The target is an EfeO-type cupredoxin-like domain-containing protein from Hydrogenophaga.

Target sequence: MGSALGLAQADGMPTYRLTAREGRFEPAELVVPKGLKFRLEITNAGPDPVEFESLELRKEKVLAPGVTSSLVFRPLDAGRYRFFDDFHQTTGQGAIVAR

Starting nanobody, numbered sequentially rather than by an antibody scheme: QVQLQESGGGLVQAGGSLRLSCVASGRLSDSNYLVWFRQAPGKERKFVAAIRGGRIFYAESVKGRFTISRDNAKNTVHLQMNSLKPEDTAVYYCHSKERGRLEDYWGKGTQVTVSS

A model of the two together, with the target as the first chain:
């Protein structure tokens, strides 16, 4: 329920959204379908820079205030793939859950 | 492994300037973030400024007053702090995280006290 809210873009790739606000990611757990390539749109809604970083997925992006950026991910096996914001280490934690 | 040591803190009157330095043991590549955080008594540690390669980021509260810079030859990052305010009083920490690694590195901090 609600976990597969990716909307297809014009290129047919499902797109999921993540917002950084007040040193936290919303949602903290983002559910995606396993086995499908997908796009993640990340928006920094706060006044300071934030980082999206996942060591397991080898992705990193720093976003200035108000910026939305896009990352494309390979199809994932079922599992939990952590991400974090190094600039807000206590609160800026999350995961992509593929299932 | 990288070890970080901050210096340059002290007591200064409002409106004054200080220059902090963070020296790294071992080599830092252009892909490492070098980040200044600060922590006031009883408050959470807060982001101040970061540099990686040619990209520089500032917290809104210090923009225009603080300048971060990096001297790769000396393995050193500087924070020039101008127009200091009592609100800038904090322990300033240097932080580095190597891209693609779990381990992060912190200095022990240097105290900055701004009196009015």
């Amino acid at each position: 329920m609600g976990s597969a809210l990716g909307l297809a873009q014009a290129d047919g790739m499902p797109t999921y959204r993540l917002t950084a606000r007040e040193g936290r990611f919303e949602p903290a757990e983002l559910v995606v379908p396993k086995g499908l390539k997908f796009r993640l749109e990340i928006t920094n809604a706060g006044p300071d820079p934030v980082e999206f970083e996942s060591l397991e997925l080898r992705k990193e992006k720093v976003l200035a205030p108000g910026v939305t950026s896009s990352l494309v991910f390979r199809p994932l096996d079922a599992g939990r793939y952590r991400f974090f914001d190094d600039f807000h280490q206590t609160t800026g934690q999350g995961a992509i859950v593929a299932r | 492994q990288v070890q970080l040591q901050e210096s340059g803190g002290g007591l200064v009157q409002a409106g004054g300037s200080l220059r902090l330095s963070c020296v790294a043991s071992g080599r830092l590549s252009d892909s490492n973030y070098l980040v200044w955080f600060r922590q006031a008594p009883g408050k959470e540690r807060k982001f101040v400024a970061a540099i990686r390669g040619g990209r520089i980021f500032y917290a809104e509260s210090v923009k225009g007053r603080f300048t971060i810079s990096r001297d790769n030859a000396k393995n050193t990052v500087h924070l020039q702090m101008n127009s200091l305010k009592p609100e800038d009083t904090a322990v300033y920490y240097c932080h580095s995280k190597e891209r693609g690694r779990l381990e992060d590195y912190w200095g022990k901090g240097t105290q900055v006290t701004v009196s009015s």

All structures and binding effects here are computed predictions, not measurements.

Round one makes the replacement F57L in the binder's CDR2, where Phe57 rests against the target's Pro49 and Val62. In this model, F57L appears to leave the binder no better or worse at binding the target. The pose shifts: Leu57 lies against target Val62, Leu63 and Ala64, and the binder gains polar contacts with target Glu51 while its framework loses touch with target Phe87. These gains and losses may cancel. The starting design remains the template, the best design so far, on which the next replacement is made.

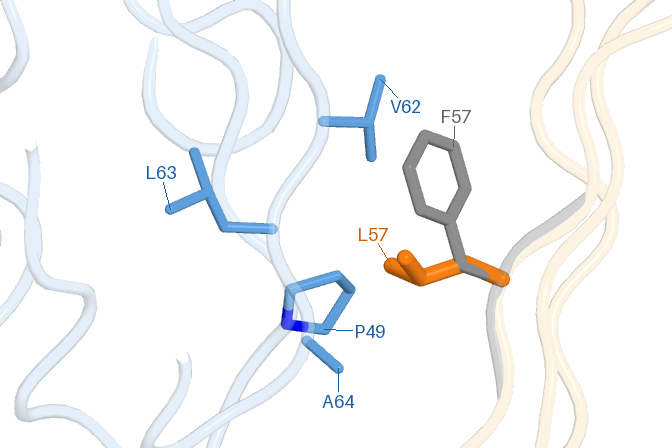
F57L with the old binder laid onto the new pose: old side chain gray, new one orange, and target Pro49, Val62, Leu63 and Ala64 blue. Only one of the repeated predictions is pictured each time, with dashes for its possible hydrogen bonds; the text counts only contacts that most of the models share.

Round two tries A50W in CDR2, where the small Ala50 sits against target Phe87. The predicted effect on binding is a probable impairment, and a large one. The variant cannot be placed on the target with confidence. A likely reason is that tryptophan fills the space Phe87 needs. Alanine stays.

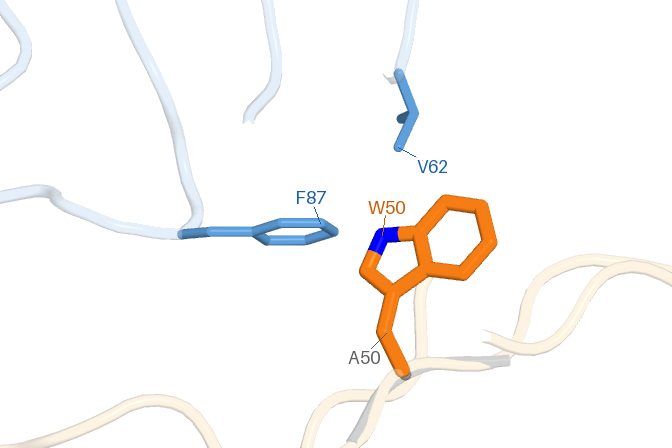
A50W laid onto the earlier design's pose, with target Val62 and Phe87.

Round three makes D104K in CDR3, where Asp104 lies near another negative charge, the target's Asp86. According to the prediction, D104K makes the binder better at holding the target. Lys104 forms a salt bridge with Asp86, so the gain probably comes from turning a repulsion into an attraction. D104K joins the template.

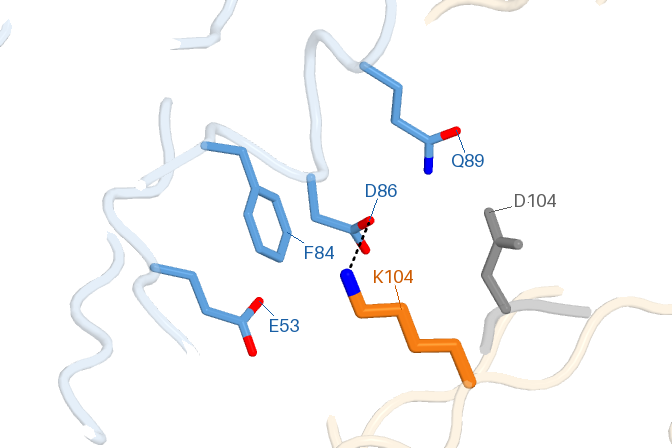
D104K with target Glu53, Phe84, Asp86 and Gln89.

Round four combines Y33R/H95K/R99H. In CDR1, Tyr33 hydrogen-bonds to target Glu60 and touches Val62; in CDR3, His95 hydrogen-bonds to target Asp86 and Arg99 grazes target Glu60. The modelled interface after these replacements is plausibly less stable. Arg33 forms salt bridges with target Glu51, Glu53, Glu60 and Asp86, Lys95 pairs with Asp86, and His99 hydrogen-bonds to Glu60. However, binder Phe37 loses target Phe87, and binder Trp106 loses target Gln89. The lost packing may outweigh the new charge pairs, though no single replacement can be blamed. None is kept.

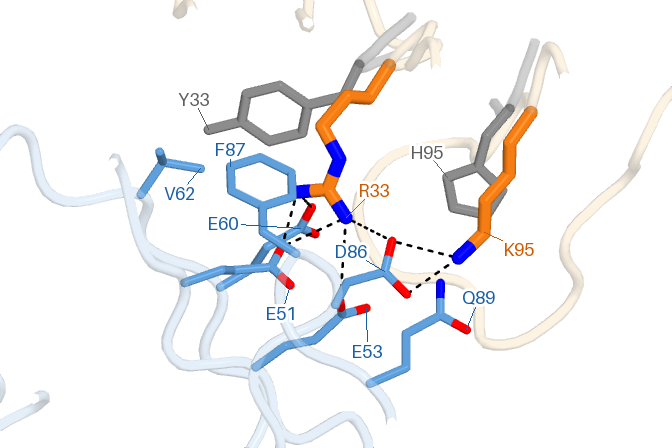
Y33R and H95K with target residues including Glu51, Glu53, Glu60 and Asp86.

Round five tests L102F in CDR3, where Leu102 leans on target Leu55. With L102F in place, predicted binding stays level. Phe102 meets the same leucine, suggesting that either hydrophobic side chain covers it adequately. The template keeps Leu102.

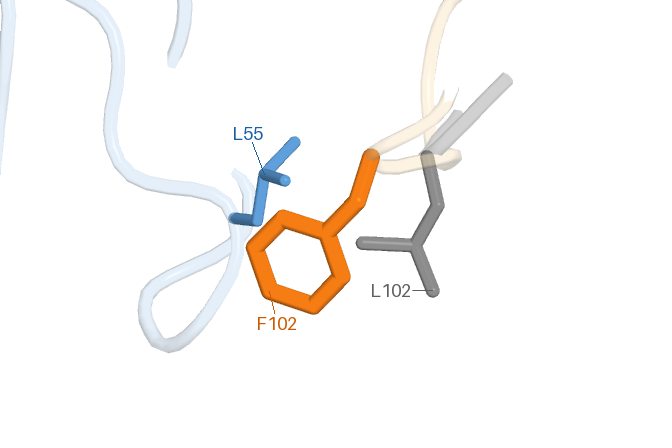
L102F with target Leu55.

Round six combines Y33R/F57Y/L102W. Beforehand, Tyr33 contacts target Glu60 and Val62, Phe57 covers target Pro49 and Val62, and Leu102 touches target Leu55. In this model, the combination appears to leave the binder better at binding the target. Arg33 forms salt bridges with target Glu51, Glu53 and Glu60, Tyr57 preserves the old ring's contacts, and Trp102 reaches target Arg82 as well as Leu55. Arginine's broad positive group plausibly suits the acidic cluster, but the credit belongs to the set. All three enter the template.

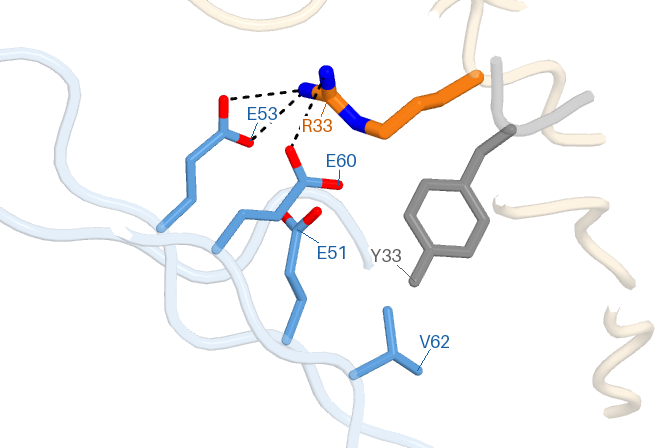
Y33R with target Glu51, Glu53, Glu60 and Val62.

Round seven tries H95T. His95 lies against target Asp86 and hydrogen-bonds to both it and Gln89. The computed verdict on H95T is a probable impairment. Thr95 makes no lasting contact with the target, presumably because it is too short to reach histidine's partners. His95 stays.

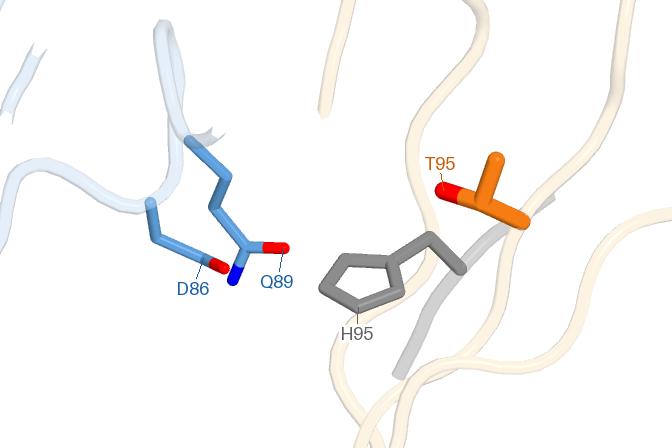
H95T with target Asp86 and Gln89.

Round eight makes G54E/R55G in CDR2, where neither Gly54 nor Arg55 is in regular contact with the target. According to the prediction, the pair makes the binder better at holding the target. The new residues make no consistent contact either, so the contacts do not explain the gain. Both replacements are carried forward.

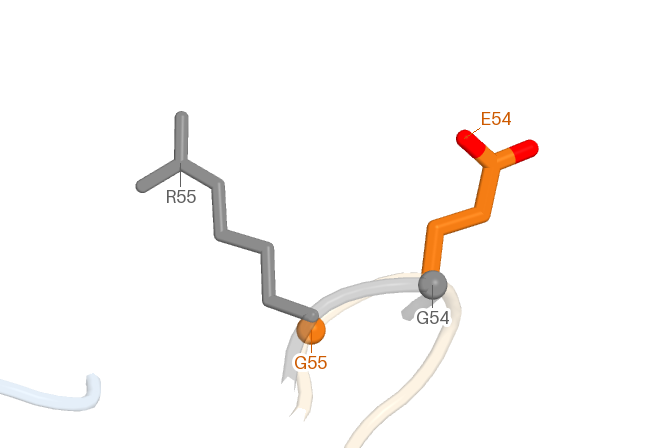
G54E and R55G, with no target residue close enough to draw.

Round nine pairs L28I/W102F. Leu28 in CDR1 has no settled partner, while Trp102 now lies against target Leu55, Arg82 and Phe84. The predicted interface afterward is plausibly as stable as before. Ile28 also lacks a partner, and Phe102 keeps only Leu55. Binder Arg99 loses its salt bridge to target Glu60, and binder Trp106 leaves target Gln89. These contacts seem dispensable here, and the template is unchanged.

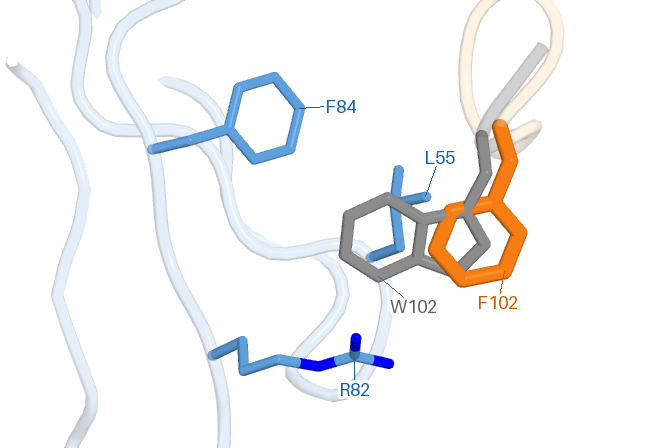
W102F with target Leu55, Arg82 and Phe84.

Round ten takes W102F alone, replacing the same tryptophan against target Leu55, Arg82 and Phe84. With W102F in place, computed binding holds level. Phe102 again touches only Leu55, which suggests that tryptophan's extra reach adds little. The template retains Trp102.

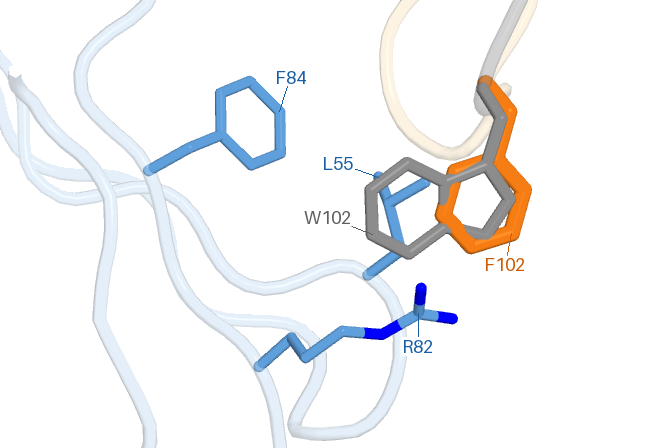
W102F as a single replacement, with target Leu55, Arg82 and Phe84.

Round eleven makes A59D in CDR2, where Ala59 just brushes target Asp48 and Pro49. In this model, A59D appears to leave the binder far worse at binding the target. No reliable pose emerges, so any explanation is tentative, but a larger, negative side chain beside Asp48 could bring both crowding and repulsion. Ala59 stays.

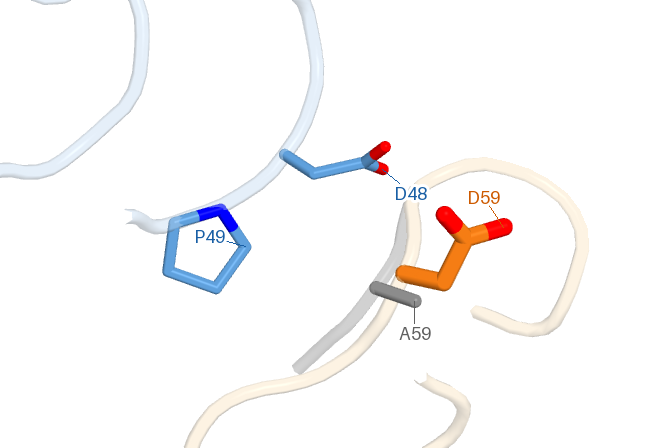
A59D with target Asp48 and Pro49.

Round twelve combines Y57F/R101F. Tyr57 covers target Pro49 and Val62, and Arg101 in CDR3 only skims target Leu55. The prediction for this pair is a probable impairment, by a wide margin. Both phenylalanines keep their predecessors' contacts, but binder Arg52 loses target Glu51, Val62 and Asp86, while binder Arg33 takes up Glu51 and Asp86. This rearrangement may be the cost, though either replacement could cause it. Both are dropped.

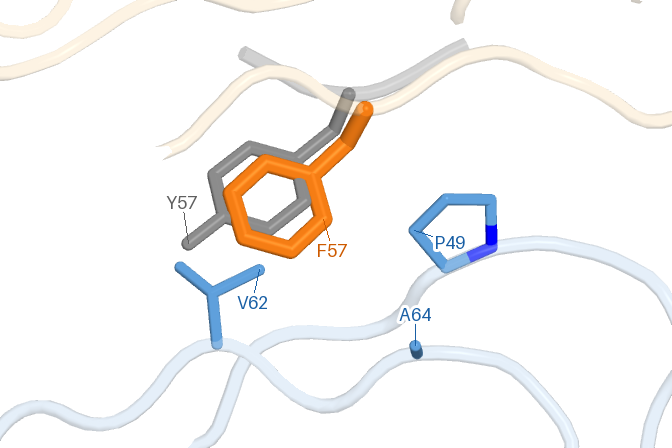
Y57F with target Pro49, Val62 and Ala64.

Round thirteen tries R33Y/Y58N/R101M. Arg33 forms salt bridges with target Glu53 and Glu60, while Tyr58 in CDR2 and Arg101 lightly touch target Pro49 and Leu55, respectively. The modelled interface after the change is plausibly much less stable. Tyr33 rests on target Glu60 and Val62, and Asn58 and Met101 remain peripheral. Binder Lys97 gains target Glu51 and Asp86, but binder Arg52 loses Glu51 and Val62, and binder Val35 loses target Phe87. Removing a positive charge from the acidic cluster is a reasonable suspect, though it is not tested alone. The template stands.

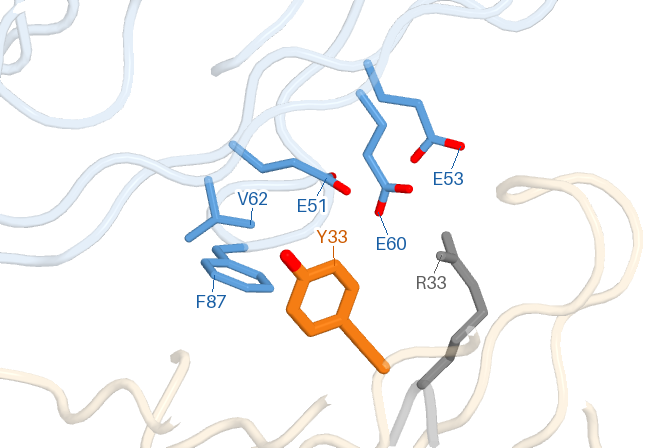
R33Y with target Glu51, Glu53, Glu60, Val62 and Phe87.

Round fourteen tests R101S, shortening the arginine that skims target Leu55. With R101S in place, binding is expected to stay level. Ser101 is just as marginal a contact, so arginine seems unnecessary here, although this does not show that the hydrophobic phenylalanine and methionine were harmless. Arg101 remains.

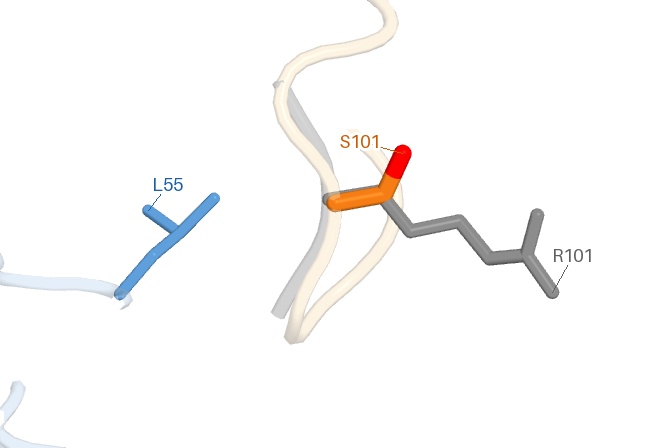
R101S with target Leu55.

Round fifteen makes Y57T, replacing the ring that spans target Pro49 and Val62. With Y57T in place, predicted binding falls sharply. Thr57 reaches only Pro49. Binder Arg52 loses target Glu51 and Val62, and binder Val35 loses target Phe87, while binder Arg33 gains Glu51, Asp86 and Phe87. Threonine may be too small to cover Val62 and support the neighboring side chains; leucine, tolerated in the starting design, still reached it. Tyr57 stays.

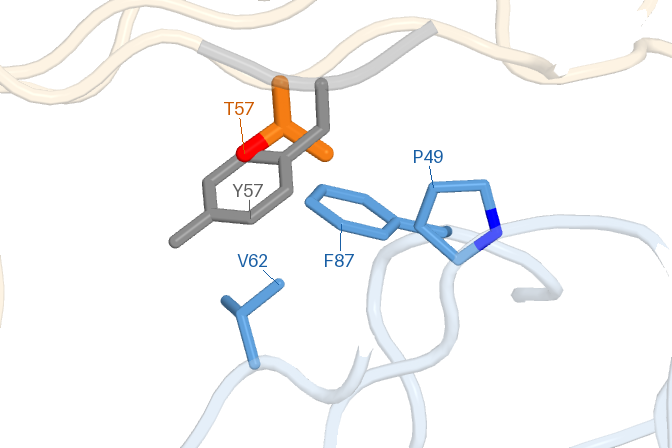
Y57T with target Pro49, Val62 and Phe87.

Round sixteen tries G100F in CDR3, where Gly100 makes only glancing contact with target Glu53 and Leu55. In this model, G100F appears to leave the binder better at binding the target. Phe100 lies against target Arg58, Lys59 and Glu60, and its backbone hydrogen-bonds to Glu53. The ring probably exploits the nonpolar stems of these charged residues. That seems to outweigh binder Trp106 leaving target Gln89 and the binder's own Glu60 approaching the like-charged target Asp48. G100F joins the template.

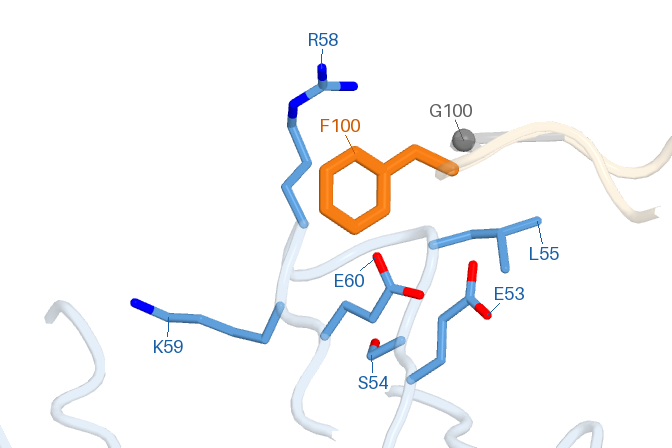
G100F with target Glu53, Ser54, Leu55, Arg58, Lys59 and Glu60.

Round seventeen takes H95K alone, replacing the histidine that hydrogen-bonds to target Asp86 and Gln89. The computed effect on binding is a probable impairment. Lys95 forms a salt bridge with Asp86 and a hydrogen bond to its backbone, but gives up Gln89. Binder Arg52 again loses target Glu51, Val62 and Asp86 as binder Arg33 moves onto Asp86 and Phe87. Histidine's fit apparently matters more than an added charge, and the template keeps it.

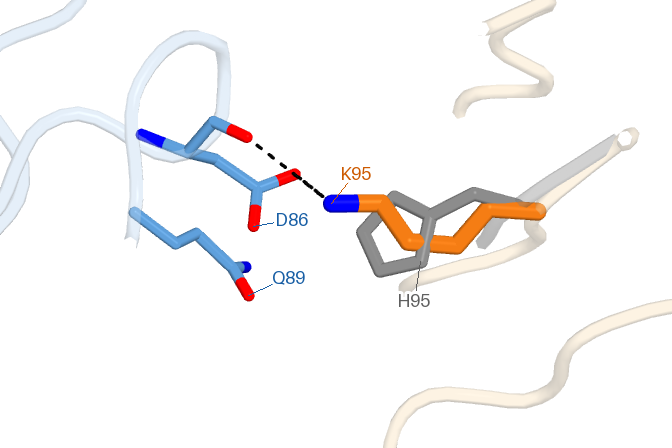
H95K with target Asp86 and Gln89.

Round eighteen makes Y58F, at a binder tyrosine that scarcely reaches target Pro49. According to the prediction, Y58F makes the binder no better or worse at holding the target. Phe58 is equally peripheral, and binder Trp102 picks up target Arg82. The hydroxyl seems to contribute little. The template keeps Tyr58.

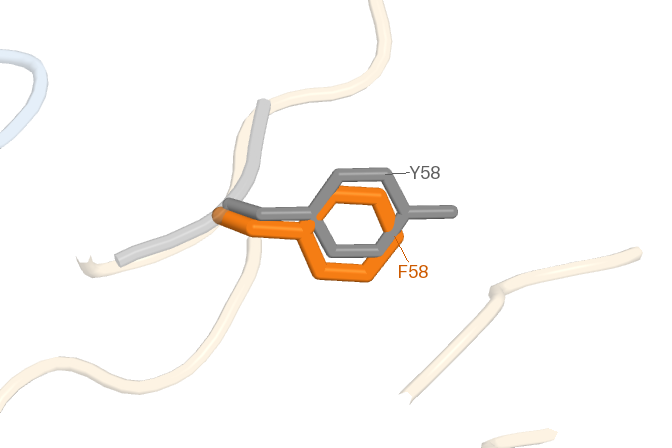
Y58F, with no target residue near enough to draw.

Round nineteen combines A59H/R99Y/K104N. Ala59 brushes target Asp48 and Pro49, Arg99 forms a salt bridge with target Glu60, and Lys104 by now only grazes target Asp86 and Gln89. The predicted interface after these replacements is plausibly far less stable. His59 hydrogen-bonds to Asp48, Tyr99 rests on target Glu60, and Asn104 hardly meets Asp86. The binder's Glu60 leaves target Pro47 and Asp48, and its His95 loses packing against Asp86. Lost positive charge or added bulk at position 59 could be responsible, but the effects cannot be separated. None is kept.

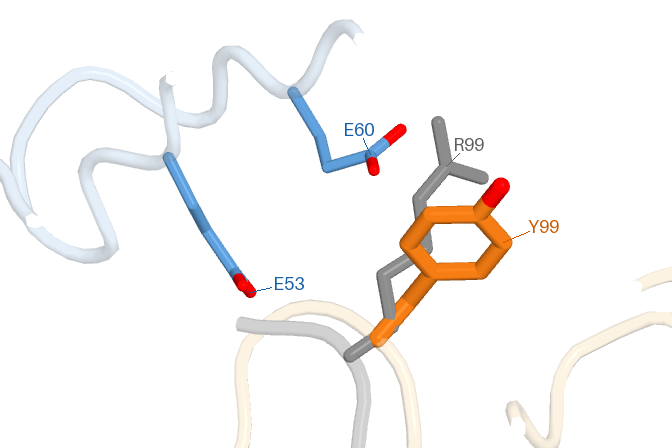
R99Y with target Glu53 and Glu60.

The best design overall is the template from round sixteen, carrying Y33R/G54E/R55G/F57Y/G100F/L102W/D104K. It is predicted to bind far better than the start, with a confidently modelled interface.

Final sequence: QVQLQESGGGLVQAGGSLRLSCVASGRLSDSNRLVWFRQAPGKERKFVAAIRGEGIYYAESVKGRFTISRDNAKNTVHLQMNSLKPEDTAVYYCHSKERFRWEKYWGKGTQVTVSS

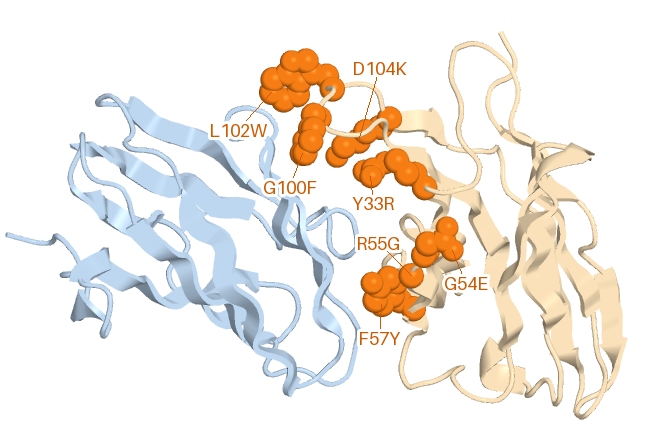
The final complex, with the target pale blue, the binder pale orange and side chains that differ from the start as orange spheres.

Against this target, the predictions favor positive charge facing the acidic cluster of Glu51, Glu53, Glu60 and Asp86. The binder supplies it through Arg33, Arg52, Lys97 and Arg99, and does better with lysine than aspartate at 104. Placement seems to matter as much as charge: histidine is preferred to lysine or threonine at binder position 95, and several variants predicted to bind less well pull Arg52 away from target Glu51 and Val62.

Around those charges, the predictions favor well-fitted hydrophobic contacts. Binder Val35, Phe37, Phe47 and a small Ala50 accommodate target Phe87, Tyr57 covers target Pro49 and Val62, and Phe100 lies along target Arg58 to Glu60. Binder position 102 accepts leucine, phenylalanine or tryptophan against target Leu55. The binder's Glu54 and Gly55 are favored as a pair, for reasons the contacts do not reveal. The binder changes that the predictions argue against are a bulky residue at 50, a short one at 57, and negative charge at 59 or 104, where the target presents aspartates of its own.